# Tuning a minibinder against MORN repeat-containing protein 2

Our target is MORN repeat-containing protein 2.

Target sequence: MSEESGLSDEGPRKVSYIFPNGDSYEGESIKSESGVVMRSGPGTQISANGVVYTGDWQEDQMNGRGTVAYPSGAIYEGELKDNRYHGRGTYTFPDGSKYTGAFFNNRLEGEGTFTCPKGLVWTGDFHGKAALGLKLQHNF

Starting binder: GKSRALVLIYEDDEDEDDDDLEDARVFVFEQESEEDPNVYVYTGPLPQGPISYEDRAERFLNILREDFPDLDFSIEAEELGDGRVRYRVRRRQ

Every structure and binding outcome here comes from computation, and none has been measured.

## Trial 1: V7F and I9L

We begin with two replacements in the binder's first strand, V7F and I9L. V7 rests against the target's F114 and L134, and I9 against its F93, L108 and K129.

The new design is more likely to bind, by the model, and becomes the running best. F7 keeps valine's partners and also reaches target L108, F126, A130 and A131, while L9 touches what isoleucine did. The ring probably fills a hydrophobic hollow better, although we cannot divide the credit between the replacements.

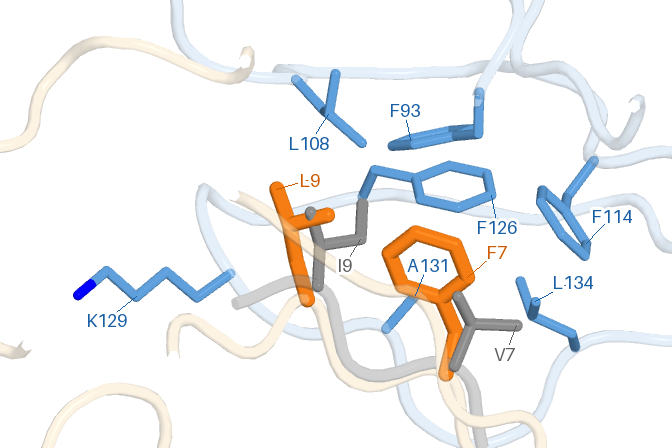
V7F and I9L near target F93, L108, F114 and F126, with old side chains gray, new ones orange and target residues blue. Dashes in these pictures mark polar contacts in a single prediction; the text follows the consensus of the predictions, so the two can differ.

## Trial 2: L8E and E22A

Next we pair L8E with E22A. The binder's L8, in the first strand, touches target A130. Its loop residue E22 lies against target Y70 and makes a backbone hydrogen bond to Y91.

The predicted effect is negative, so we keep neither. The binder shifts, E8 pairs with the backbone of target K129, and A22 only grazes Y70 and Y91. A charge may disturb the strand's alignment, but either replacement could be responsible.

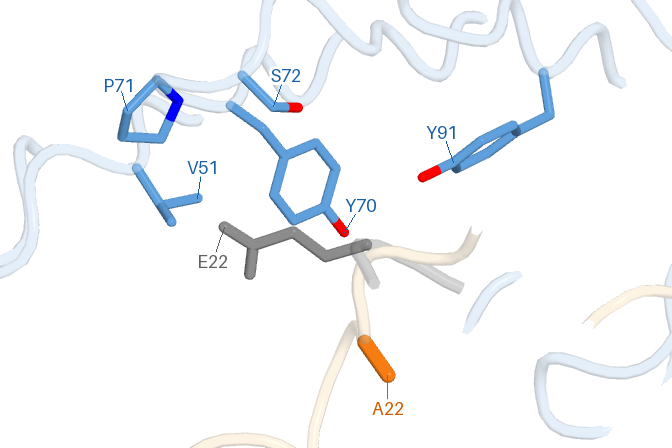
E22A beside target Y70, S72 and Y91.

## Trial 3: L9M

What about a more flexible side chain in the first strand? L9M replaces the leucine that meets target F93, L108 and K129.

The design is about level by the score, and leucine stays. Methionine has the same partners and the same backbone hydrogen bond to K129, which suggests that either hydrophobic side chain can fill this space.

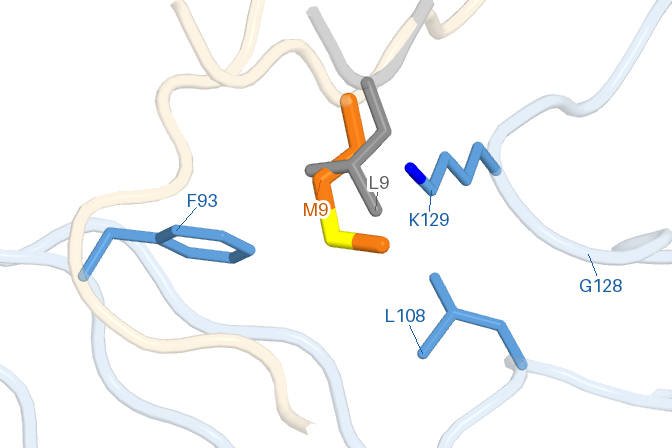
L9M among target F93, L108 and K129.

## Trial 4: S3A

S3A removes a hydroxyl from the binder's opening loop, where S3 makes a backbone hydrogen bond with target L136.

The replacement is computed to be neutral and is not carried forward. A3 retains the bond and leans on target W122 and L136. Since the bond joins two backbones, it presumably has little need of serine's side chain.

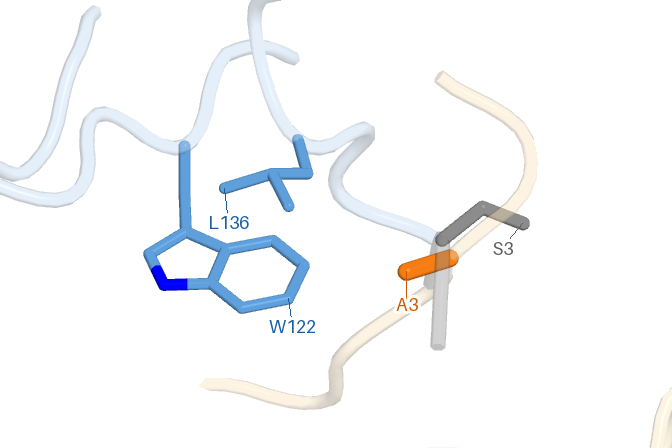
S3A next to target W122 and L136.

## Trial 5: L9V

Back in the first strand, L9V shortens the side chain that sits against target F93, L108 and K129.

This design is inferior by the score, so we retain leucine. V9 still touches K129 and bonds to its backbone, but loses F93 and L108. Isoleucine, leucine and methionine all get that far, so reach is the likely issue.

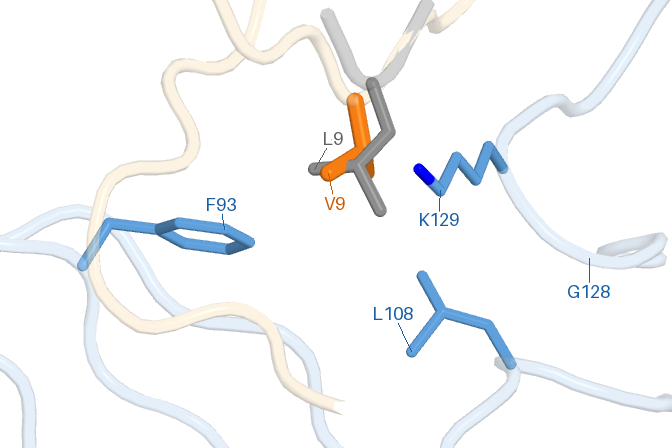
L9V with target F93, L108 and K129.

## Trial 6: A5I

Now we enlarge another first-strand residue with A5I. The alanine lies against target W122, and its backbone hydrogen bonds to G133 and L134.

By the model, the result is less likely to bind, and we leave it behind. The binder moves, and I5 touches target L132 in place of all alanine's partners. Where the backbones run this close, there is probably too little room for a branched side chain.

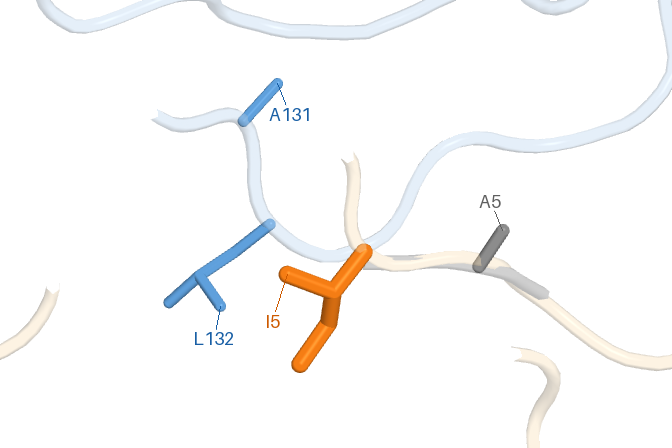
A5I near target A131 and L132, with the old binder superimposed on the new pose.

## Trial 7: V28P and R91K

Here we combine V28P in the binder's second strand with R91K in its fifth. V28 contacts target F114, and R91 contacts target L132.

The pair is computed to be strongly unfavorable and is dropped. P28 has no lasting contact with the target, K91 hardly reaches L132, and the binder's F7 loses target L108, F126 and A131. Proline lacks a backbone NH and could distort the sheet that supports F7, though this trial does not isolate it.

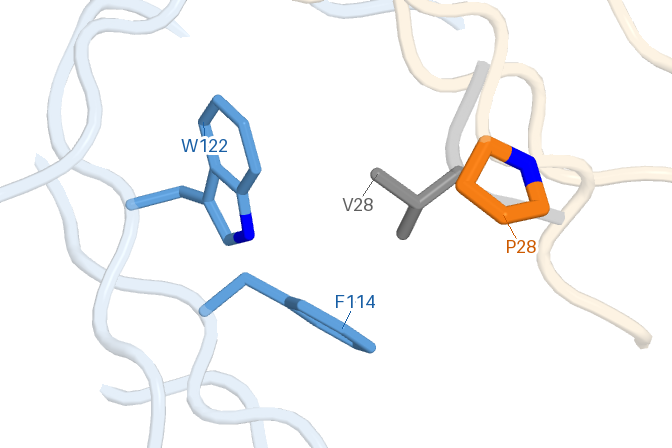
V28P near target F114 and W122.

## Trial 8: K2R

K2R exchanges one positive residue for another in the binder's opening loop, where lysine just brushes target L136.

The predicted effect is negligible, and the running best stands. Arginine makes the same glancing contact, so this position probably contributes little to the interface.

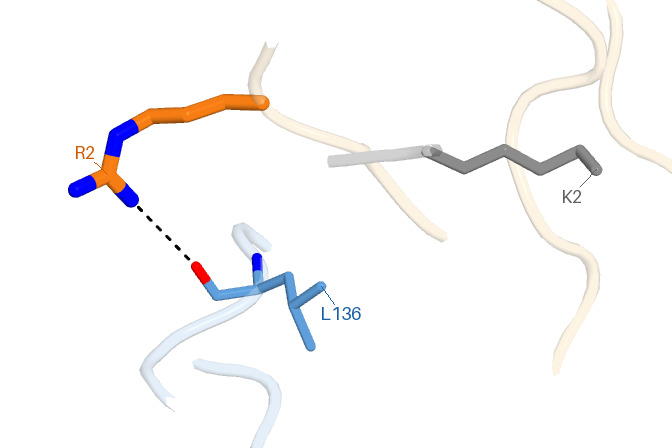
K2R beside target L136, with the old binder superimposed on the new pose.

## Trial 9: D67N

Let's move to the binder's helix for D67N. The aspartate touches target A130 and hydrogen bonds to the backbone of K129 and A130.

The design is superior by the score, and N67 joins the running best. Asparagine lies against both target residues but keeps only the hydrogen bond to K129. Extra hydrogen bonding therefore cannot explain the gain. More plausibly, a neutral side chain is easier than a charged one to pull out of water and tuck against this surface.

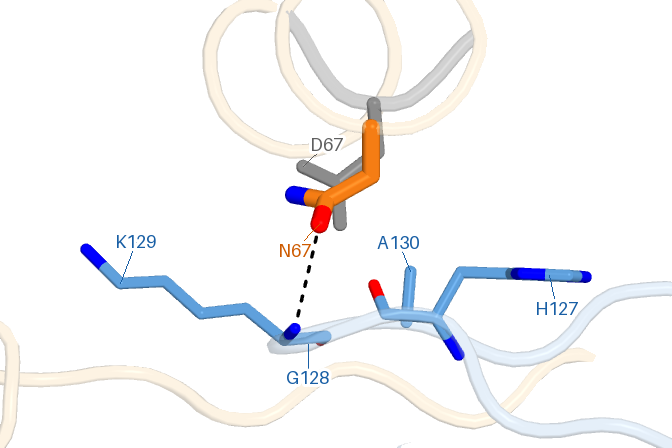
D67N alongside target H127, G128, K129 and A130.

## Trial 10: A5M and F7W

A5M and F7W enlarge two first-strand side chains together. A5 touches target W122, while F7 nestles among target residues including L108, F114 and F126. Both make backbone hydrogen bonds to the target.

The predicted effect is strongly negative, and neither is kept. The binder shifts, leaving M5 against target G133 and K135 and W7 against L132. The binder's L6 takes over the backbone bonds to G133 and L134, as though the strand has slipped by a residue. Crowding is the likely cause, at one position or both.

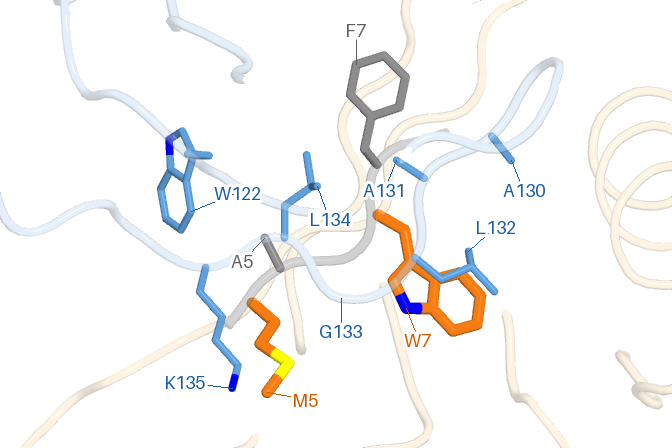
A5M and F7W with target W122, L132, G133 and K135.

## Trial 11: V26L

In the binder's second strand, V26L lengthens a side chain that touches the rings of target F93 and F114.

This is computed to be unfavorable, so valine remains. L26 holds on to F114 but loses F93. Elsewhere, binder L9 picks up target L108, and binder N67 stops resting against K129. Valine's compact branching suits a strand and probably fits the two rings better.

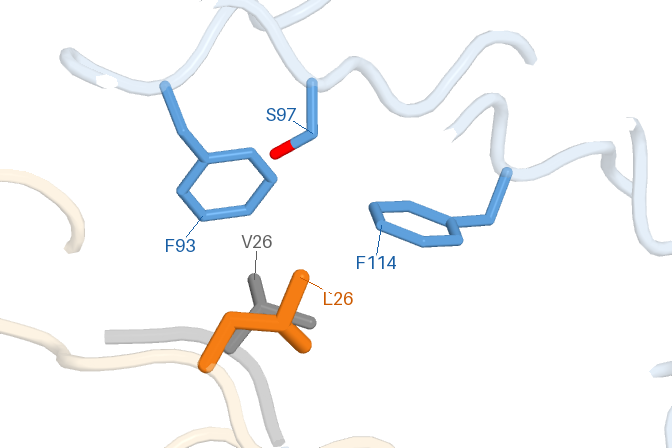
V26L near target F93, S97 and F114.

## Trial 12: E22A

We now take E22A alone. This loop glutamate touches target Y70 and bonds through its backbone to Y91.

The design is about as likely to bind, by the model, and we keep E22. Alanine preserves both interactions and adds a backbone hydrogen bond to target S72. That points toward L8E as the trouble in trial 2, although the running best has since gained N67.

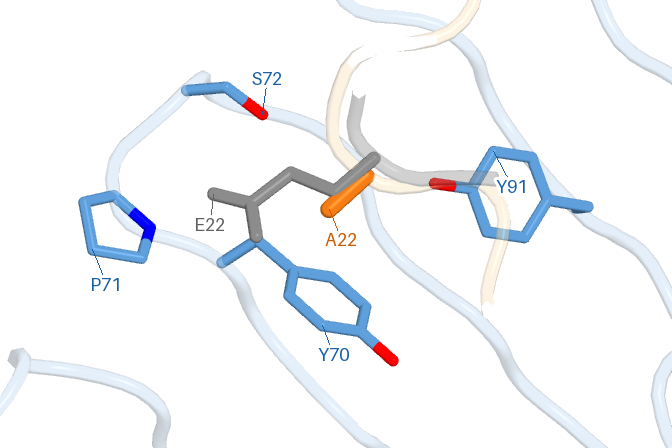
E22A with target Y70, P71, S72 and Y91.

## Trial 13: L8F

What happens with a ring at binder position 8? L8F replaces the first-strand leucine that contacts target A130.

The score shows essentially no change, and leucine stays. F8 gives up A130 and merely skims target K129. The A130 contact thus seems dispensable, and its loss alone is unlikely to explain trial 2.

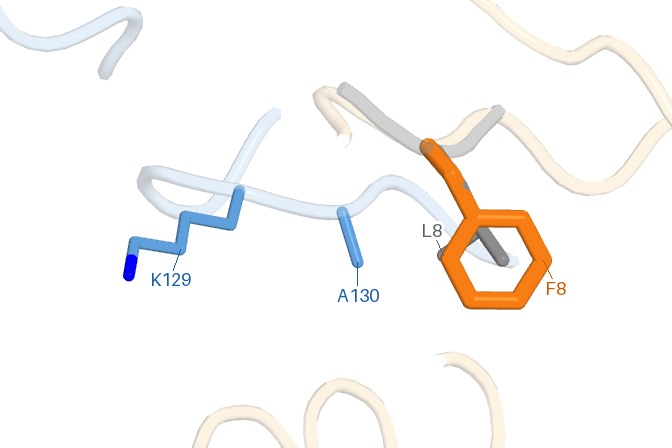
L8F beside target K129 and A130.

## Trial 14: S3E and E22R

S3E and E22R alter the charge of two binder loops. In the running best, S3 touches target W122 and bonds to the backbone of L136, while E22 touches target Y70 and bonds to Y91.

The pair is computed to be neutral and is set aside. E3 keeps the L136 bond but loses W122, and R22 keeps Y70 but loses the Y91 bond. Unless their effects cancel, both sites appear tolerant of charge.

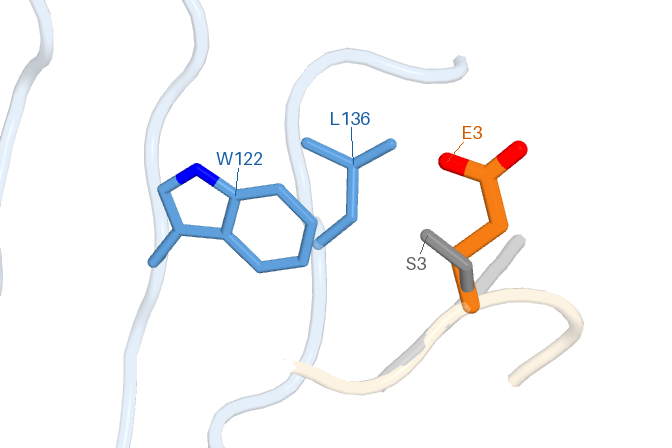
S3E near target W122 and L136.

## Trial 15: E22P

With E22P, we constrain the binder's loop where it meets target Y70 and hydrogen bonds to Y91.

There is little predicted effect, so the running best is unchanged. Proline stays against Y70 without the Y91 bond. As with arginine, the loop seems able to spare that bond.

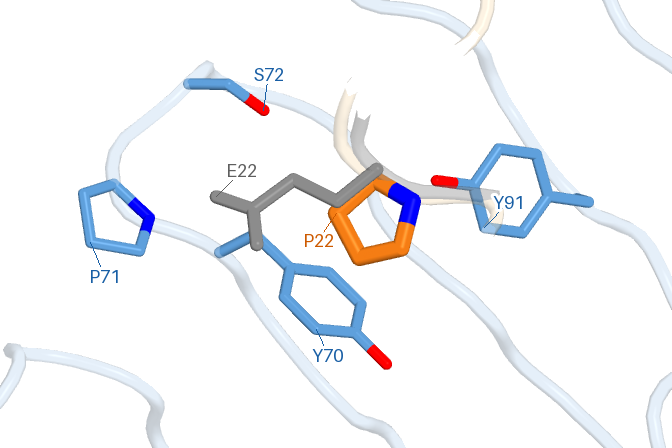
E22P beside target Y70, S72 and Y91.

## Trial 16: N67W

N67W puts a large aromatic on the binder's helix. The asparagine touches target K129 and A130 and hydrogen bonds to the K129 backbone.

By the model, binding is about equally likely, and N67 remains. Tryptophan loses the bond but spreads across target R107, H127, G128, K129 and A130. Broader packing may compensate, and the result fits the idea that removing aspartate's charge is what helps here.

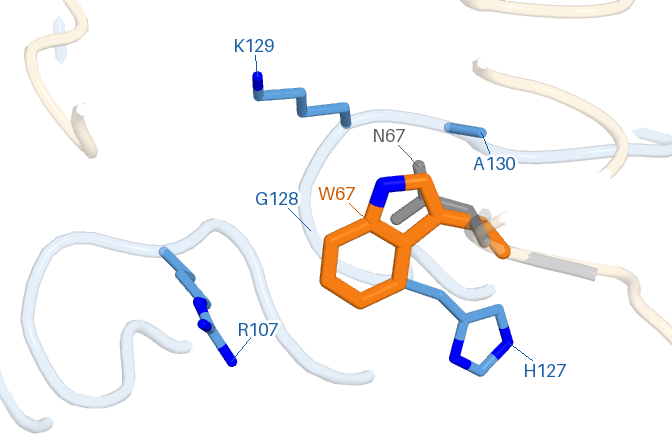
N67W among target R107, H127, G128, K129 and A130.

## Trial 17: L8D and E11R

Now consider L8D with E11R. The binder's L8 rests on target A130, and E11, in the loop after the first strand, makes only faint contact with target K129.

The design is far inferior by the score, and we discard it. The binder shifts, D8 bonds to the backbone of target K129, and R11 finds no consistent partner. Binder S3 also loses its bond to target L136. The resemblance to trial 2 suggests that an acid at position 8 misaligns the strand, though E11R may share the blame.

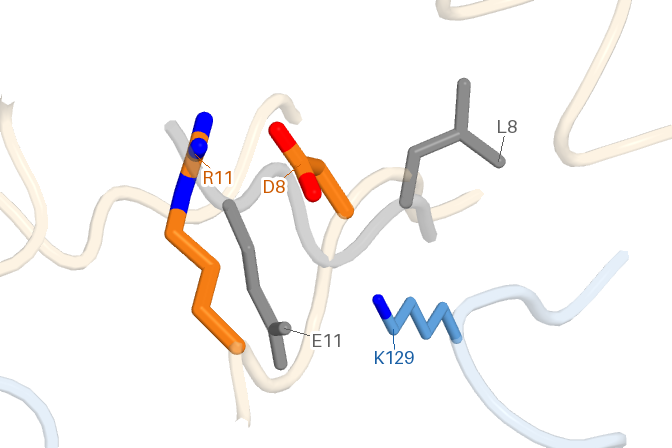
L8D and E11R near target K129, with the old binder superimposed on the new pose.

## Trial 18: F68L

F68L trims a loop residue just past the binder's helix. The phenylalanine touches target H127, A130, A131 and L132.

The predicted effect is positive, and L68 enters the running best. Leucine touches only H127 and A130, and binder N67 loses its own contact with A130. The contacts do not explain the gain, though a smaller side chain might relieve crowding.

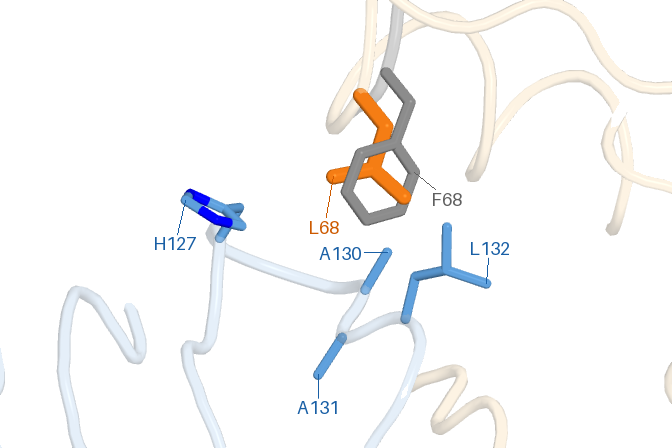
F68L with target H127, A130, A131 and L132.

## V7F, I9L, D67N and F68L together

Our best design overall carries these four replacements, and by the model it is far more likely to bind than the starting design. Its interface is predicted with confidence.

Final binder: GKSRALFLLYEDDEDEDDDDLEDARVFVFEQESEEDPNVYVYTGPLPQGPISYEDRAERFLNILRENLPDLDFSIEAEELGDGRVRYRVRRRQ

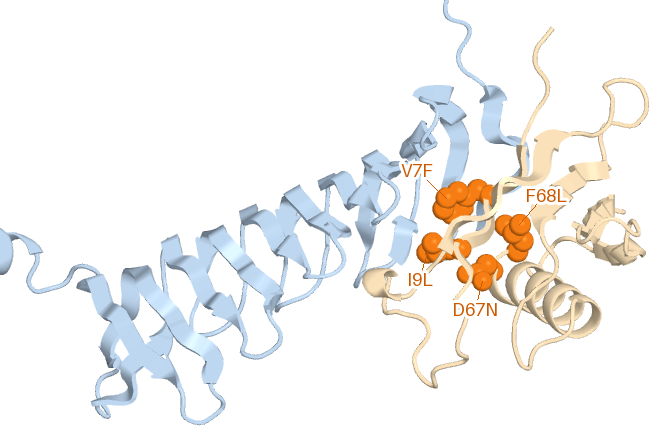
The whole final complex, with the target pale blue, the binder pale orange and the side chains changed by V7F, I9L, D67N and F68L as orange spheres.

So what does this target want? The predictions favor a binder strand that pairs with the target's backbone from K129 to L134, with side chains sized to each site. That means a small alanine at binder position 5 against target W122, phenylalanine at 7 among L108, F114 and F126, and leucine or methionine at 9, long enough to reach F93.

On the neighboring strand, they favor valines at 26 and 28 against target F114. Near target H127 to A130, they favor an uncharged residue at binder position 67 and leucine over phenylalanine at 68. Binder loop positions 2, 3 and 22 leave room for choice.

The predictions argue against extra bulk at 5, valine at 9 and leucine at 26. They also caution against tryptophan at 7, an acid at 8 and proline at 28, although we see each of those only alongside another replacement.